Target, a Bacillus transposase/invertase of the TIGR01784 family (possibly a single domain of it): MEKESIFKQEIEDWERLRNNKGFLRYYEAKEKAIKDRISEIETAEEKAKEKVKKQLVKNMIKVGISTENAAEAAGISIEEVNEILQK

Starting design, a 91-residue minibinder: SNNYPMPSKKDVRLVELLVGKMFKALDKEKKIPDLVKLEAMKFLIGIMKLHQKAKIPLETALEALRLTMLATGGFTDADVDKLEAEAEAEN

The predicted pose of the binder on its target:
């Protein structure tokens, strides 16, 4: 409700940034801004994020991406990928 | 391993355009929690970079991007089809 376009200003300019360096800088800036404003109010949101992360790793394996490449794309260790897949 | 040929400039641009449209769609979708949106965006970028490095072929990248959007709970296959069509038209 109050989350009107956290990414609004940066998203409006990003189509002019056509390389992956622009995307990386944009993503990193938004992540930092959110972390700097984080309060303890969203424990359920953390659980939802972790559930989605696990599903996203499983999806990458399902489409044929290796565990090494999945770890690279997800920014996590191969060990964590293997733990996610164990169940 | 890197058995795939380097992607064409056209395919690199297609994936970049598509990821861009996916970012806009994620930001607009109010029912998805912010931390889930960020996690999805992280994976979109990660998949795009694997494709740019020739670690996965185009078809794998497109399918992984689709499944990332679906996993957020905010999008259908039809939503992703529309984003793909728009990216292809702009490319």
């Amino acid at each position: 409700m109050e989350k009107e376009s956290i990414f609004k200003q940066e998203i409006e300019d990003w189509e002019r940034l056509r390389n992956n360096k622009g995307f990386l800088r944009y993503y990193e800036a938004k992540e930092k801004a959110i972390k700097d404003r984080i309060s303890e109010i969203e424990t359920a949101e953390e659980k939802a994020k972790e559930k989605v992360k696990k599903q996203l790793v499983k999806n990458m394996i399902k489409v044929g991406i290796s565990t090494e490449n999945a770890a690279e794309a997800a920014g996590i260790s191969i060990e964590e990928v293997n733990e996610i897949l164990q169940k | 391993s890197n058995n795939y040929p380097m992607p064409s400039k056209k395919d690199v641009r297609l994936v970049e355009l598509l990821v861009g449209k996916m970012f806009k769609a994620l930001d607009k979708e109010k029912k998805i929690p912010d931390l889930v949106k960020l996690e999805a965006m992280k994976f979109l970028i990660g998949i795009m970079k694997l494709h740019q490095k020739a670690k996965i072929p185009l078809e794998t990248a497109l399918e992984a991007l689709r499944l990332t959007m679906l996993a957020t709970g905010g999008f259908t296959d039809a939503d992703v089809d529309k984003l793909e069509a728009e990216a292809e038209a702009e490319n």

The site is largely helical. Binder helix 2 runs along the target from Glu45 to Ala74, with binder Phe43 against a hydrophobic patch formed by target Leu56, Val57, Met60 and Ala74. Helix 3 lies beside target Asn59, Val63 and Ile65, while helix 1 and part of helix 2 meet the target's N-terminal region. All structures and binding outcomes here are computed, not measured. Mutations are always in the binder, and each design is built on and compared with the reference, the best design so far.

With p.Val19Leu and p.Gln52Leu in place, predicted binding is weaker than for the reference, here the starting design. Val19 in helix 1 rests against target Phe23, and Gln52 in helix 2 hydrogen-bonds to target Asn20. Neither leucine keeps a stable contact, and binder Asp27 also loses its bond to target Ser5. A leucine side chain cannot hydrogen-bond, which may explain part of the loss. The pair is dropped.

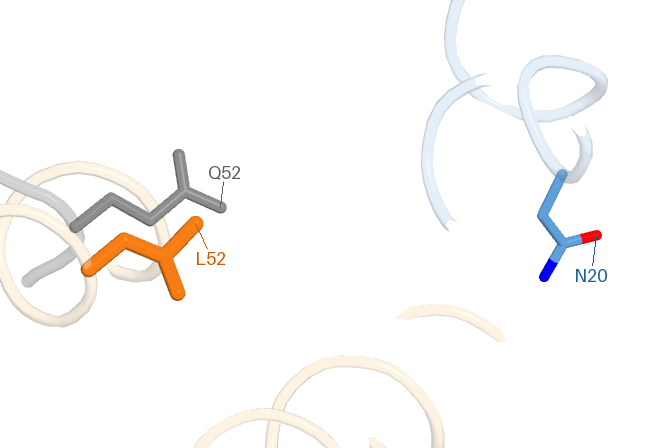
p.Gln52Leu beside target Asn20, with the old side chain in gray, the new one in orange and target residues in blue. The close-ups each come from a single predicted structure, whose polar contacts are dashed; only those that persist from model to model count as bonds in the text.

Computed affinity following p.Leu38Thr and p.Glu39Ser turns out lower. In helix 2, Leu38 touches target Phe7, Tyr27 and Ile34, of which threonine keeps only Ile34. Glu39 lies along target Lys49 and Lys53, a good setting for a long acidic side chain, whereas serine only grazes target Lys53 and Leu56. Both replacements are probably too short, and neither is kept.

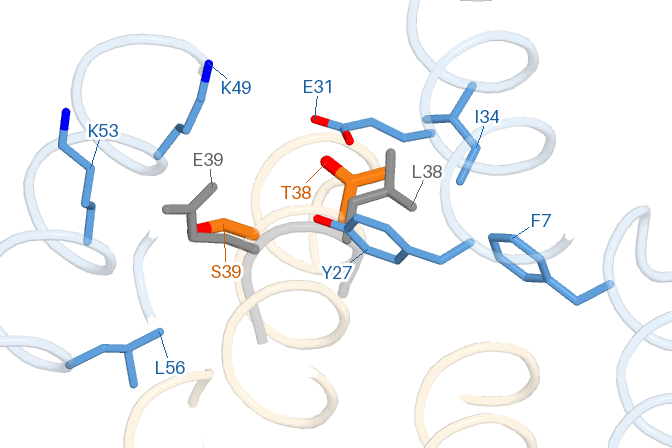
p.Leu38Thr and p.Glu39Ser with target Phe7, Tyr27, Ile34, Lys49, Lys53 and Leu56.

With p.Val36Trp and p.Lys42Phe applied, binding is expected to be greatly reduced, and the binder can no longer be placed reliably. In the reference, Val36 of helix 2 fits against target Ala48, Lys49 and Val52, while Lys42 touches target Tyr27 and hydrogen-bonds to the backbone of target Ala74. Tryptophan may be too bulky, and phenylalanine lacks the donor group. The reference stands.

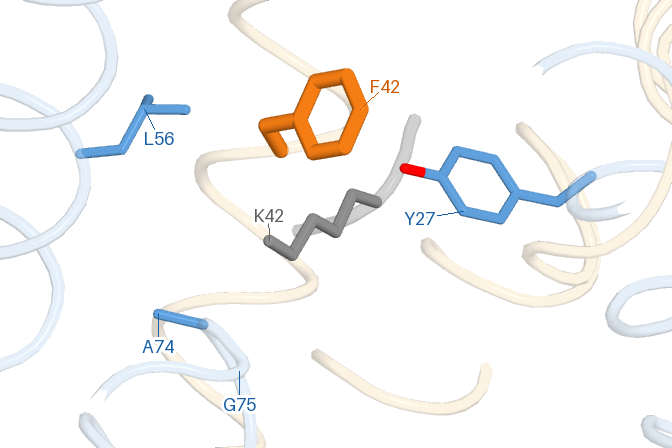
p.Lys42Phe laid onto the reference pose, near target Tyr27, Leu56, Ala74 and Gly75.

Predicted affinity for the target following p.Asp27Glu and p.Asp34Ser increases. Asp27 in helix 1 hydrogen-bonds to target Ser5 and the backbone of target Phe7, yet Glu27 has no lasting contact. At the start of helix 2, Ser34 gives up the aspartate's contact with target Ile6 but keeps the backbone hydrogen bond to target Glu45. These losses do not explain a gain, although removing a negative charge near that glutamate could help. This design becomes the reference.

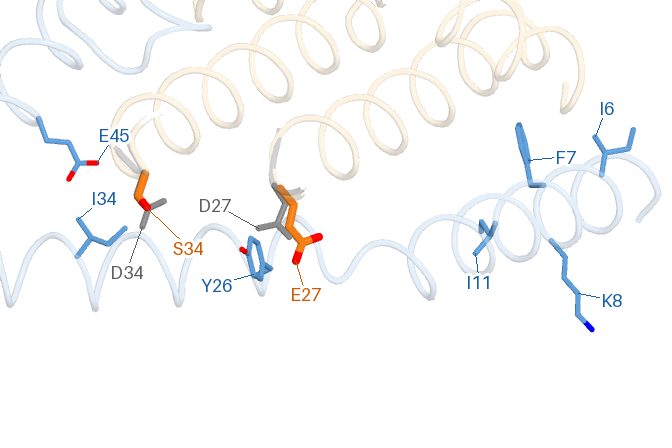
p.Asp27Glu and p.Asp34Ser with target Ile6, Phe7, Ile11 and Glu45.

With p.Val36Gly and p.Glu63Phe in place, modelled binding is much weaker than for the reference, and the pose is uncertain. Glycine removes the side chain that meets target Ala48 and Val52, and it tends to destabilize helices. Phenylalanine puts a large ring where Glu63 of helix 3 leans on target Val63. Both are discarded. Together with the tryptophan design, this suggests that position 36 needs a modest size, though neither mutation is tested alone.

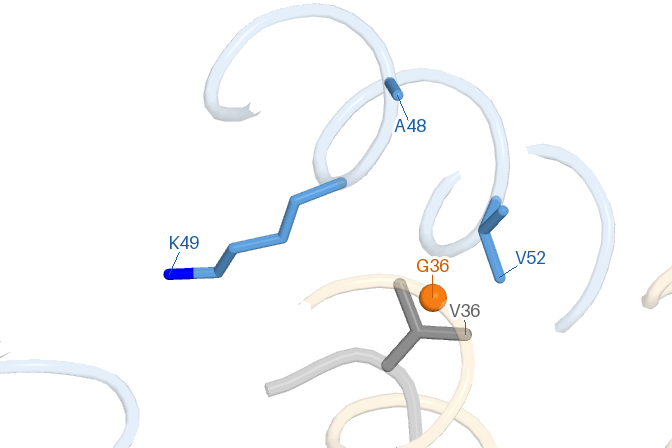
p.Val36Gly facing target Ala48, Lys49 and Val52.

Computed affinity following p.Ser34Asn and p.Leu35Val turns out essentially unchanged. The pose shifts, and Asn34 lacks the backbone bond to target Glu45. Val35 holds on to target Glu45 and Lys49 but loses the leucine's contacts with target Ile34 and Glu46. Binder Lys42 now leans on target Ala74, which may compensate. The reference stays.

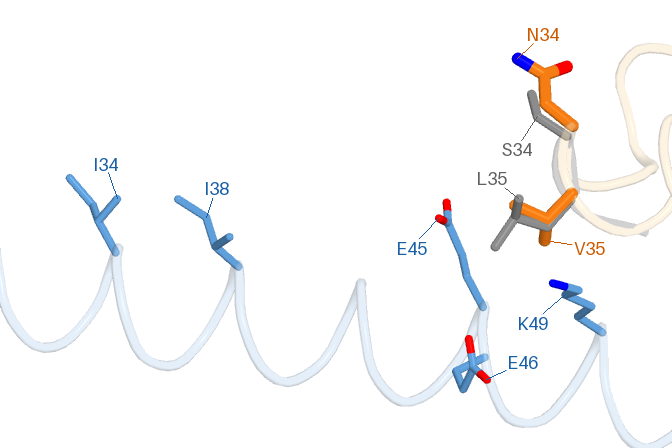
p.Ser34Asn and p.Leu35Val with target Ile34, Glu45, Glu46 and Lys49.

With p.Glu27Val and p.Leu67Phe applied, binding is predicted to be sharply reduced. Val27 reaches target Ile11, where the glutamate has no regular partner. In helix 3, Phe67 still touches target Asn59 and adds Val63, but loses the backbone hydrogen bond that Leu67 makes to that asparagine. The contacts hardly account for so large a drop; valine's low helix propensity or crowding by the ring might. Neither is carried forward.

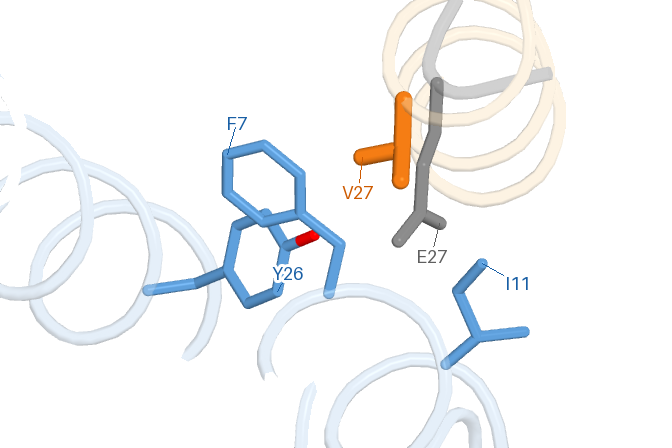
p.Glu27Val near target Phe7, Ile11 and Tyr26.

Modelled affinity following p.Ser34Phe and p.Ala71Gly decreases relative to the reference. Phe34 keeps the backbone bond to target Glu45 and adds contacts with target Lys3, Phe7 and Ile41. Gly71, like the alanine, only skims target Val52, Leu56 and Asn59. Binder Leu38 trades target Tyr27, Lys30 and Glu31 for Phe7. Glycine may loosen helix 3 enough to outweigh the added contacts, and the pair is set aside.

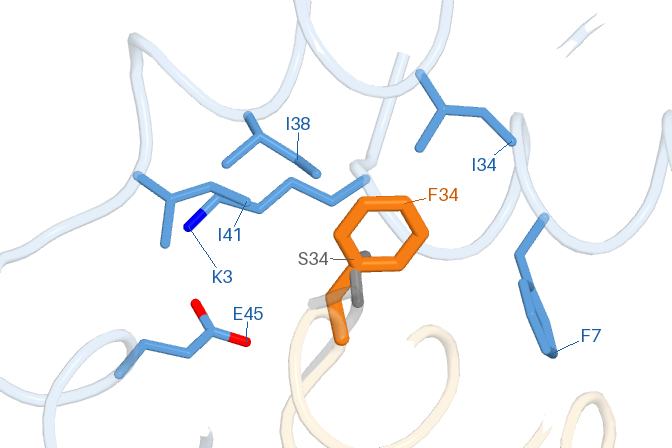
p.Ser34Phe with target Lys3, Phe7, Ile41 and Glu45.

With p.Lys53Tyr and p.Ala71Gly in place, predicted binding is far weaker than for the reference. Binder Lys53 in helix 2 forms a salt bridge with target Glu72. The uncharged tyrosine instead touches target Leu24 and hydrogen-bonds to target Glu28. Gly71 and binder Leu38 behave as in the previous design, so the deeper drop plausibly reflects the missing salt bridge. The reference is retained.

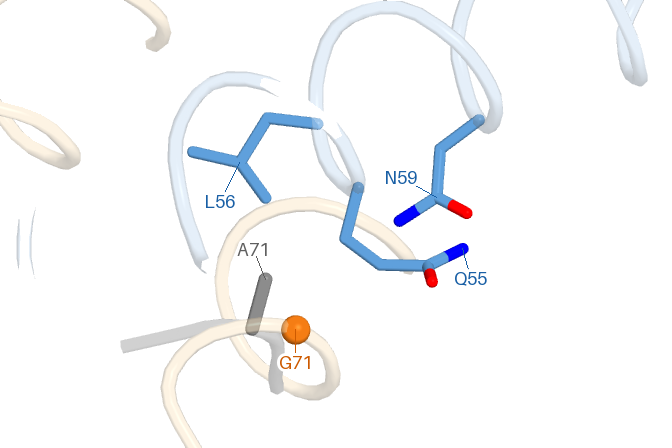
p.Ala71Gly near target Gln55, Leu56 and Asn59.

Expected affinity following p.Asn2His and p.Lys42Asn turns out much lower, and no dependable complex emerges. In the reference, Asn2 in the binder's N-terminal loop only brushes target Asn69. Lys42 spans target Tyr27 and the backbone of target Ala74, and asparagine, although able to donate a hydrogen bond, may be too short to do the same. Both mutations are dropped.

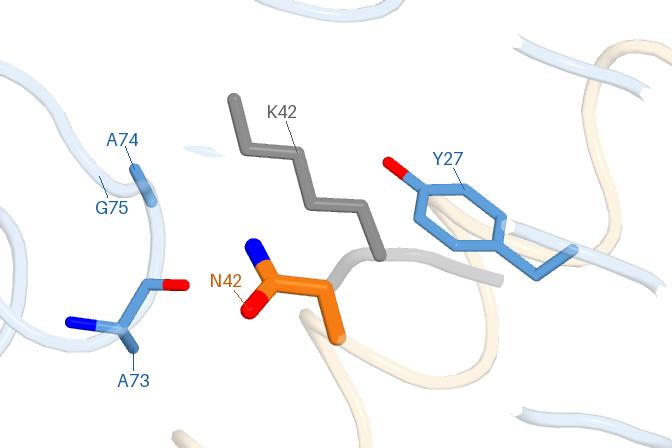
p.Lys42Asn laid onto the reference pose, near target Tyr27, Ala73, Ala74 and Gly75.

With p.Arg13Glu and p.Phe43Asp applied, computed binding is greatly reduced. Position 13 in helix 1 has no persistent target contact with either residue. Phe43 covers target Lys53, Leu56, Val57, Met60 and Ala74, while aspartate loses Lys53 and Val57 and brings a charge against the remaining nonpolar side chains. Stripping water from a carboxylate is costly, making this the likelier cause. The reference stands.

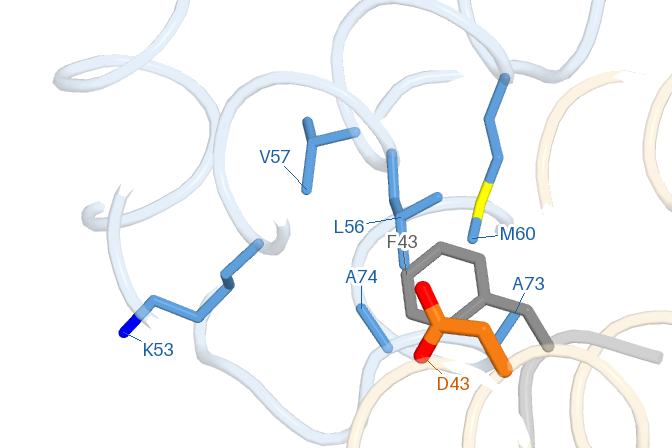
p.Phe43Asp with target Lys53, Leu56, Val57, Met60 and Ala74.

Predicted affinity following p.Leu67Ala and p.Ala71Val decreases. Ala67 still touches target Asn59, without the backbone hydrogen bond. Val71 presses against target Val52, Gln55 and Leu56, which the alanine barely reaches. A branched side chain may hold helix 3 away from the target or strain the helix itself. This design is not kept.

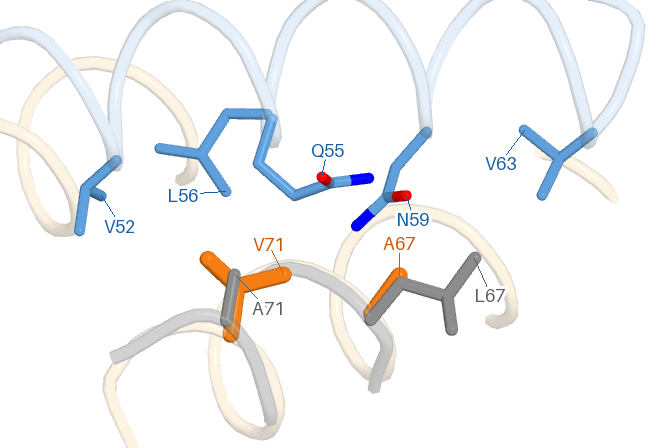
p.Leu67Ala and p.Ala71Val with target Val52, Gln55, Leu56, Asn59 and Val63.

With p.Leu35Ile and p.Leu50Met in place, modelled binding is much weaker than for the reference. Ile35 keeps target Glu45 and Lys49 but swaps Ile34 and Glu46 for Ile38. Further along helix 2, Leu50 sits against target Asn69, Glu72 and Ala73, whereas methionine turns toward target Met60 and Ile65, retaining only Asn69. Binder Lys53 loses its salt bridge and Ser34 its backbone bond, apparently at a cost that new nonpolar contacts do not repay. The pair is discarded.

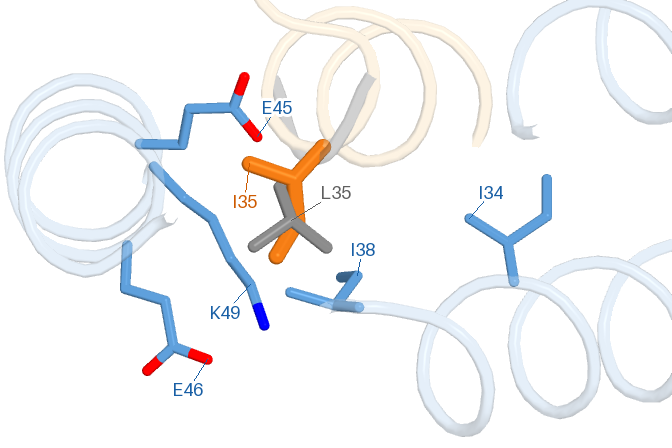
p.Leu35Ile with target Ile34, Ile38, Glu45, Glu46 and Lys49.

Computed affinity following p.Lys42Val and p.Ile56Glu turns out far lower, with no trustworthy pose. Valine has neither the reach nor the amino group that Lys42 offers to target Tyr27 and Ala74. Glutamate places a charge where Ile56, in the loop after helix 2, makes a hydrophobic contact with target Ile65. Either could be responsible, and neither is kept.

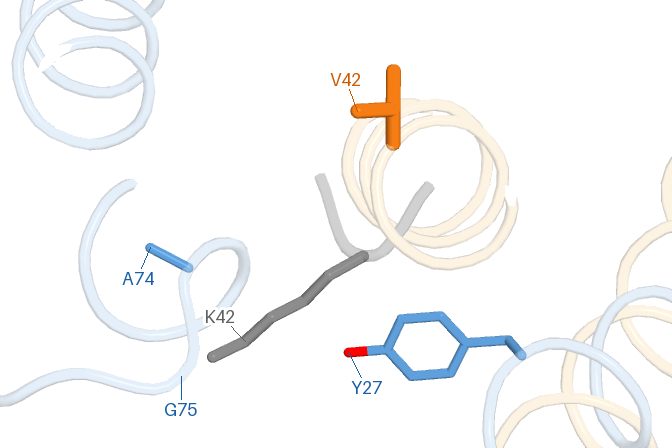
p.Lys42Val laid onto the reference pose, near target Tyr27, Ala74 and Gly75.

With p.Met41Lys and p.Leu67Ala applied, binding is predicted to be enhanced. Met41 in helix 2 only grazes target Tyr26, and the lysine, better suited to solvent, has no stable contact. Ala67 again touches target Asn59 without the backbone bond. The pose shifts, and binder Leu38 leaves target Tyr27, Lys30 and Glu31. No new contact explains the gain, but it hints that Val71 was the liability in the earlier Ala67 design. This becomes the reference.

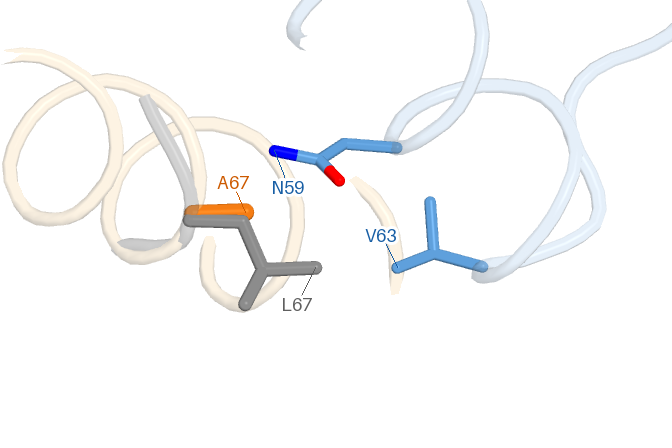
p.Leu67Ala beside target Asn59 and Val63.

Modelled affinity following p.Glu27Asp and p.Glu29Asn is maintained at about the reference level. Neither position 27 nor position 29, in the loop after helix 1, engages the target before or after. The restored aspartate does not recover its original hydrogen bonds, so exchanges among polar residues here seem to matter little. The reference stays.

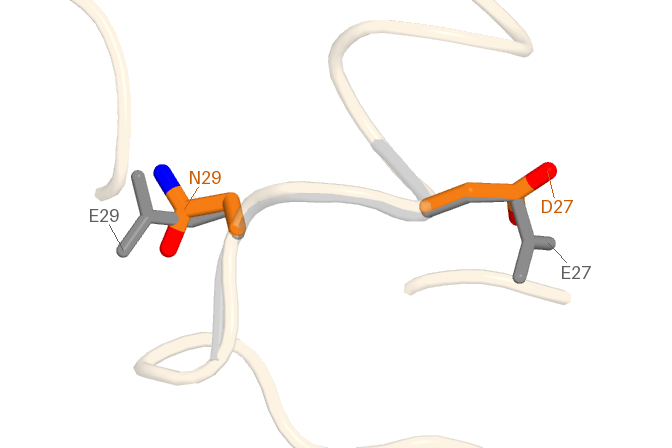
p.Glu27Asp and p.Glu29Asn, with no target residue close enough to be drawn.

With p.Phe43Asn and p.Gly46Ala in place, predicted binding is weaker than for the reference. Of the phenylalanine's partners, Asn43 retains only target Leu56. Ala46 in helix 2 makes firmer contact with target Ala73 than glycine does, but binder Leu50 loses target Glu72 and Ala73, and binder Glu39 loses target Lys53. As with aspartate, a small polar residue seems a poor cover for the hydrophobic patch. Neither mutation is carried forward.

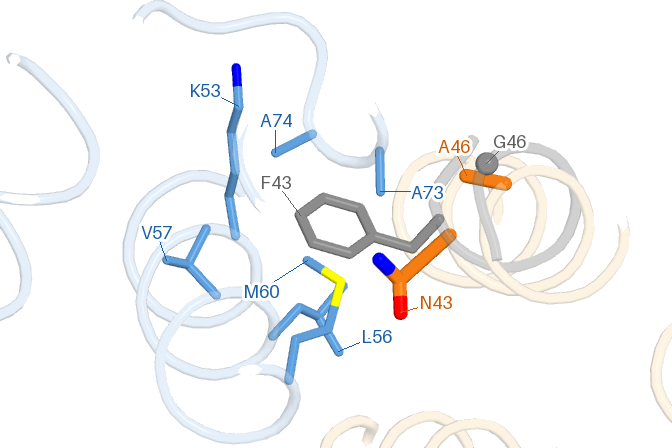
p.Phe43Asn and p.Gly46Ala with target Lys53, Leu56, Val57, Met60, Ala73 and Ala74.

The best design overall carries p.Asp27Glu, p.Asp34Ser, p.Met41Lys and p.Leu67Ala. It is predicted to bind far better than the starting design, with a confidently modelled interface.

Final design: SNNYPMPSKKDVRLVELLVGKMFKALEKEKKIPSLVKLEAKKFLIGIMKLHQKAKIPLETALEALRATMLATGGFTDADVDKLEAEAEAEN

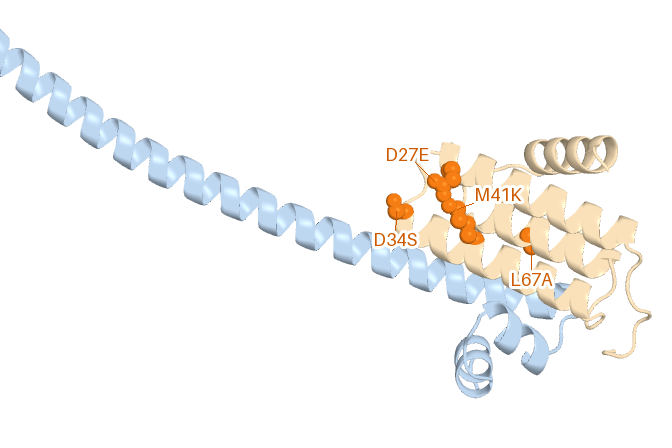
The whole final complex, with the target in pale blue, the binder in pale orange and the side chains that differ from the start as orange spheres.

The predictions favor a binder that concentrates on the target from Glu45 to Ala74, since steady contacts with the N-terminal region disappear as the design improves. Mutations come in pairs, so preferences at single positions are inferences. At the center, binder Phe43 supplies a large hydrophobic group for target Leu56, Val57, Met60 and Ala74. At one end, binder Leu35 and Val36 give compact nonpolar contacts from target Glu45 to Val52, the backbone of binder Ser34 and Leu35 hydrogen-bonds to target Glu45, and binder Glu39 lies along target Lys49 and Lys53. At the other, binder Leu50 covers target Asn69, Glu72 and Ala73, binder Lys53 and Lys55 pair with target Glu72, and binder Ile56 and Thr60 meet target Ile65.

Along helix 3, the models favor alanine at binder positions 67 and 71, with Glu63 against target Val63 and Thr68 against target Leu56. They also favor keeping binder Lys42, because every design replacing it loses a reliable pose, although it has no steady contact in the final complex. They disfavor small polar residues at binder position 43, glycine or tryptophan at 36, glycine or valine at 71, and changes that break the salt bridge between binder Lys53 and target Glu72. Extra hydrophobic contact alone is no guarantee of better predicted binding.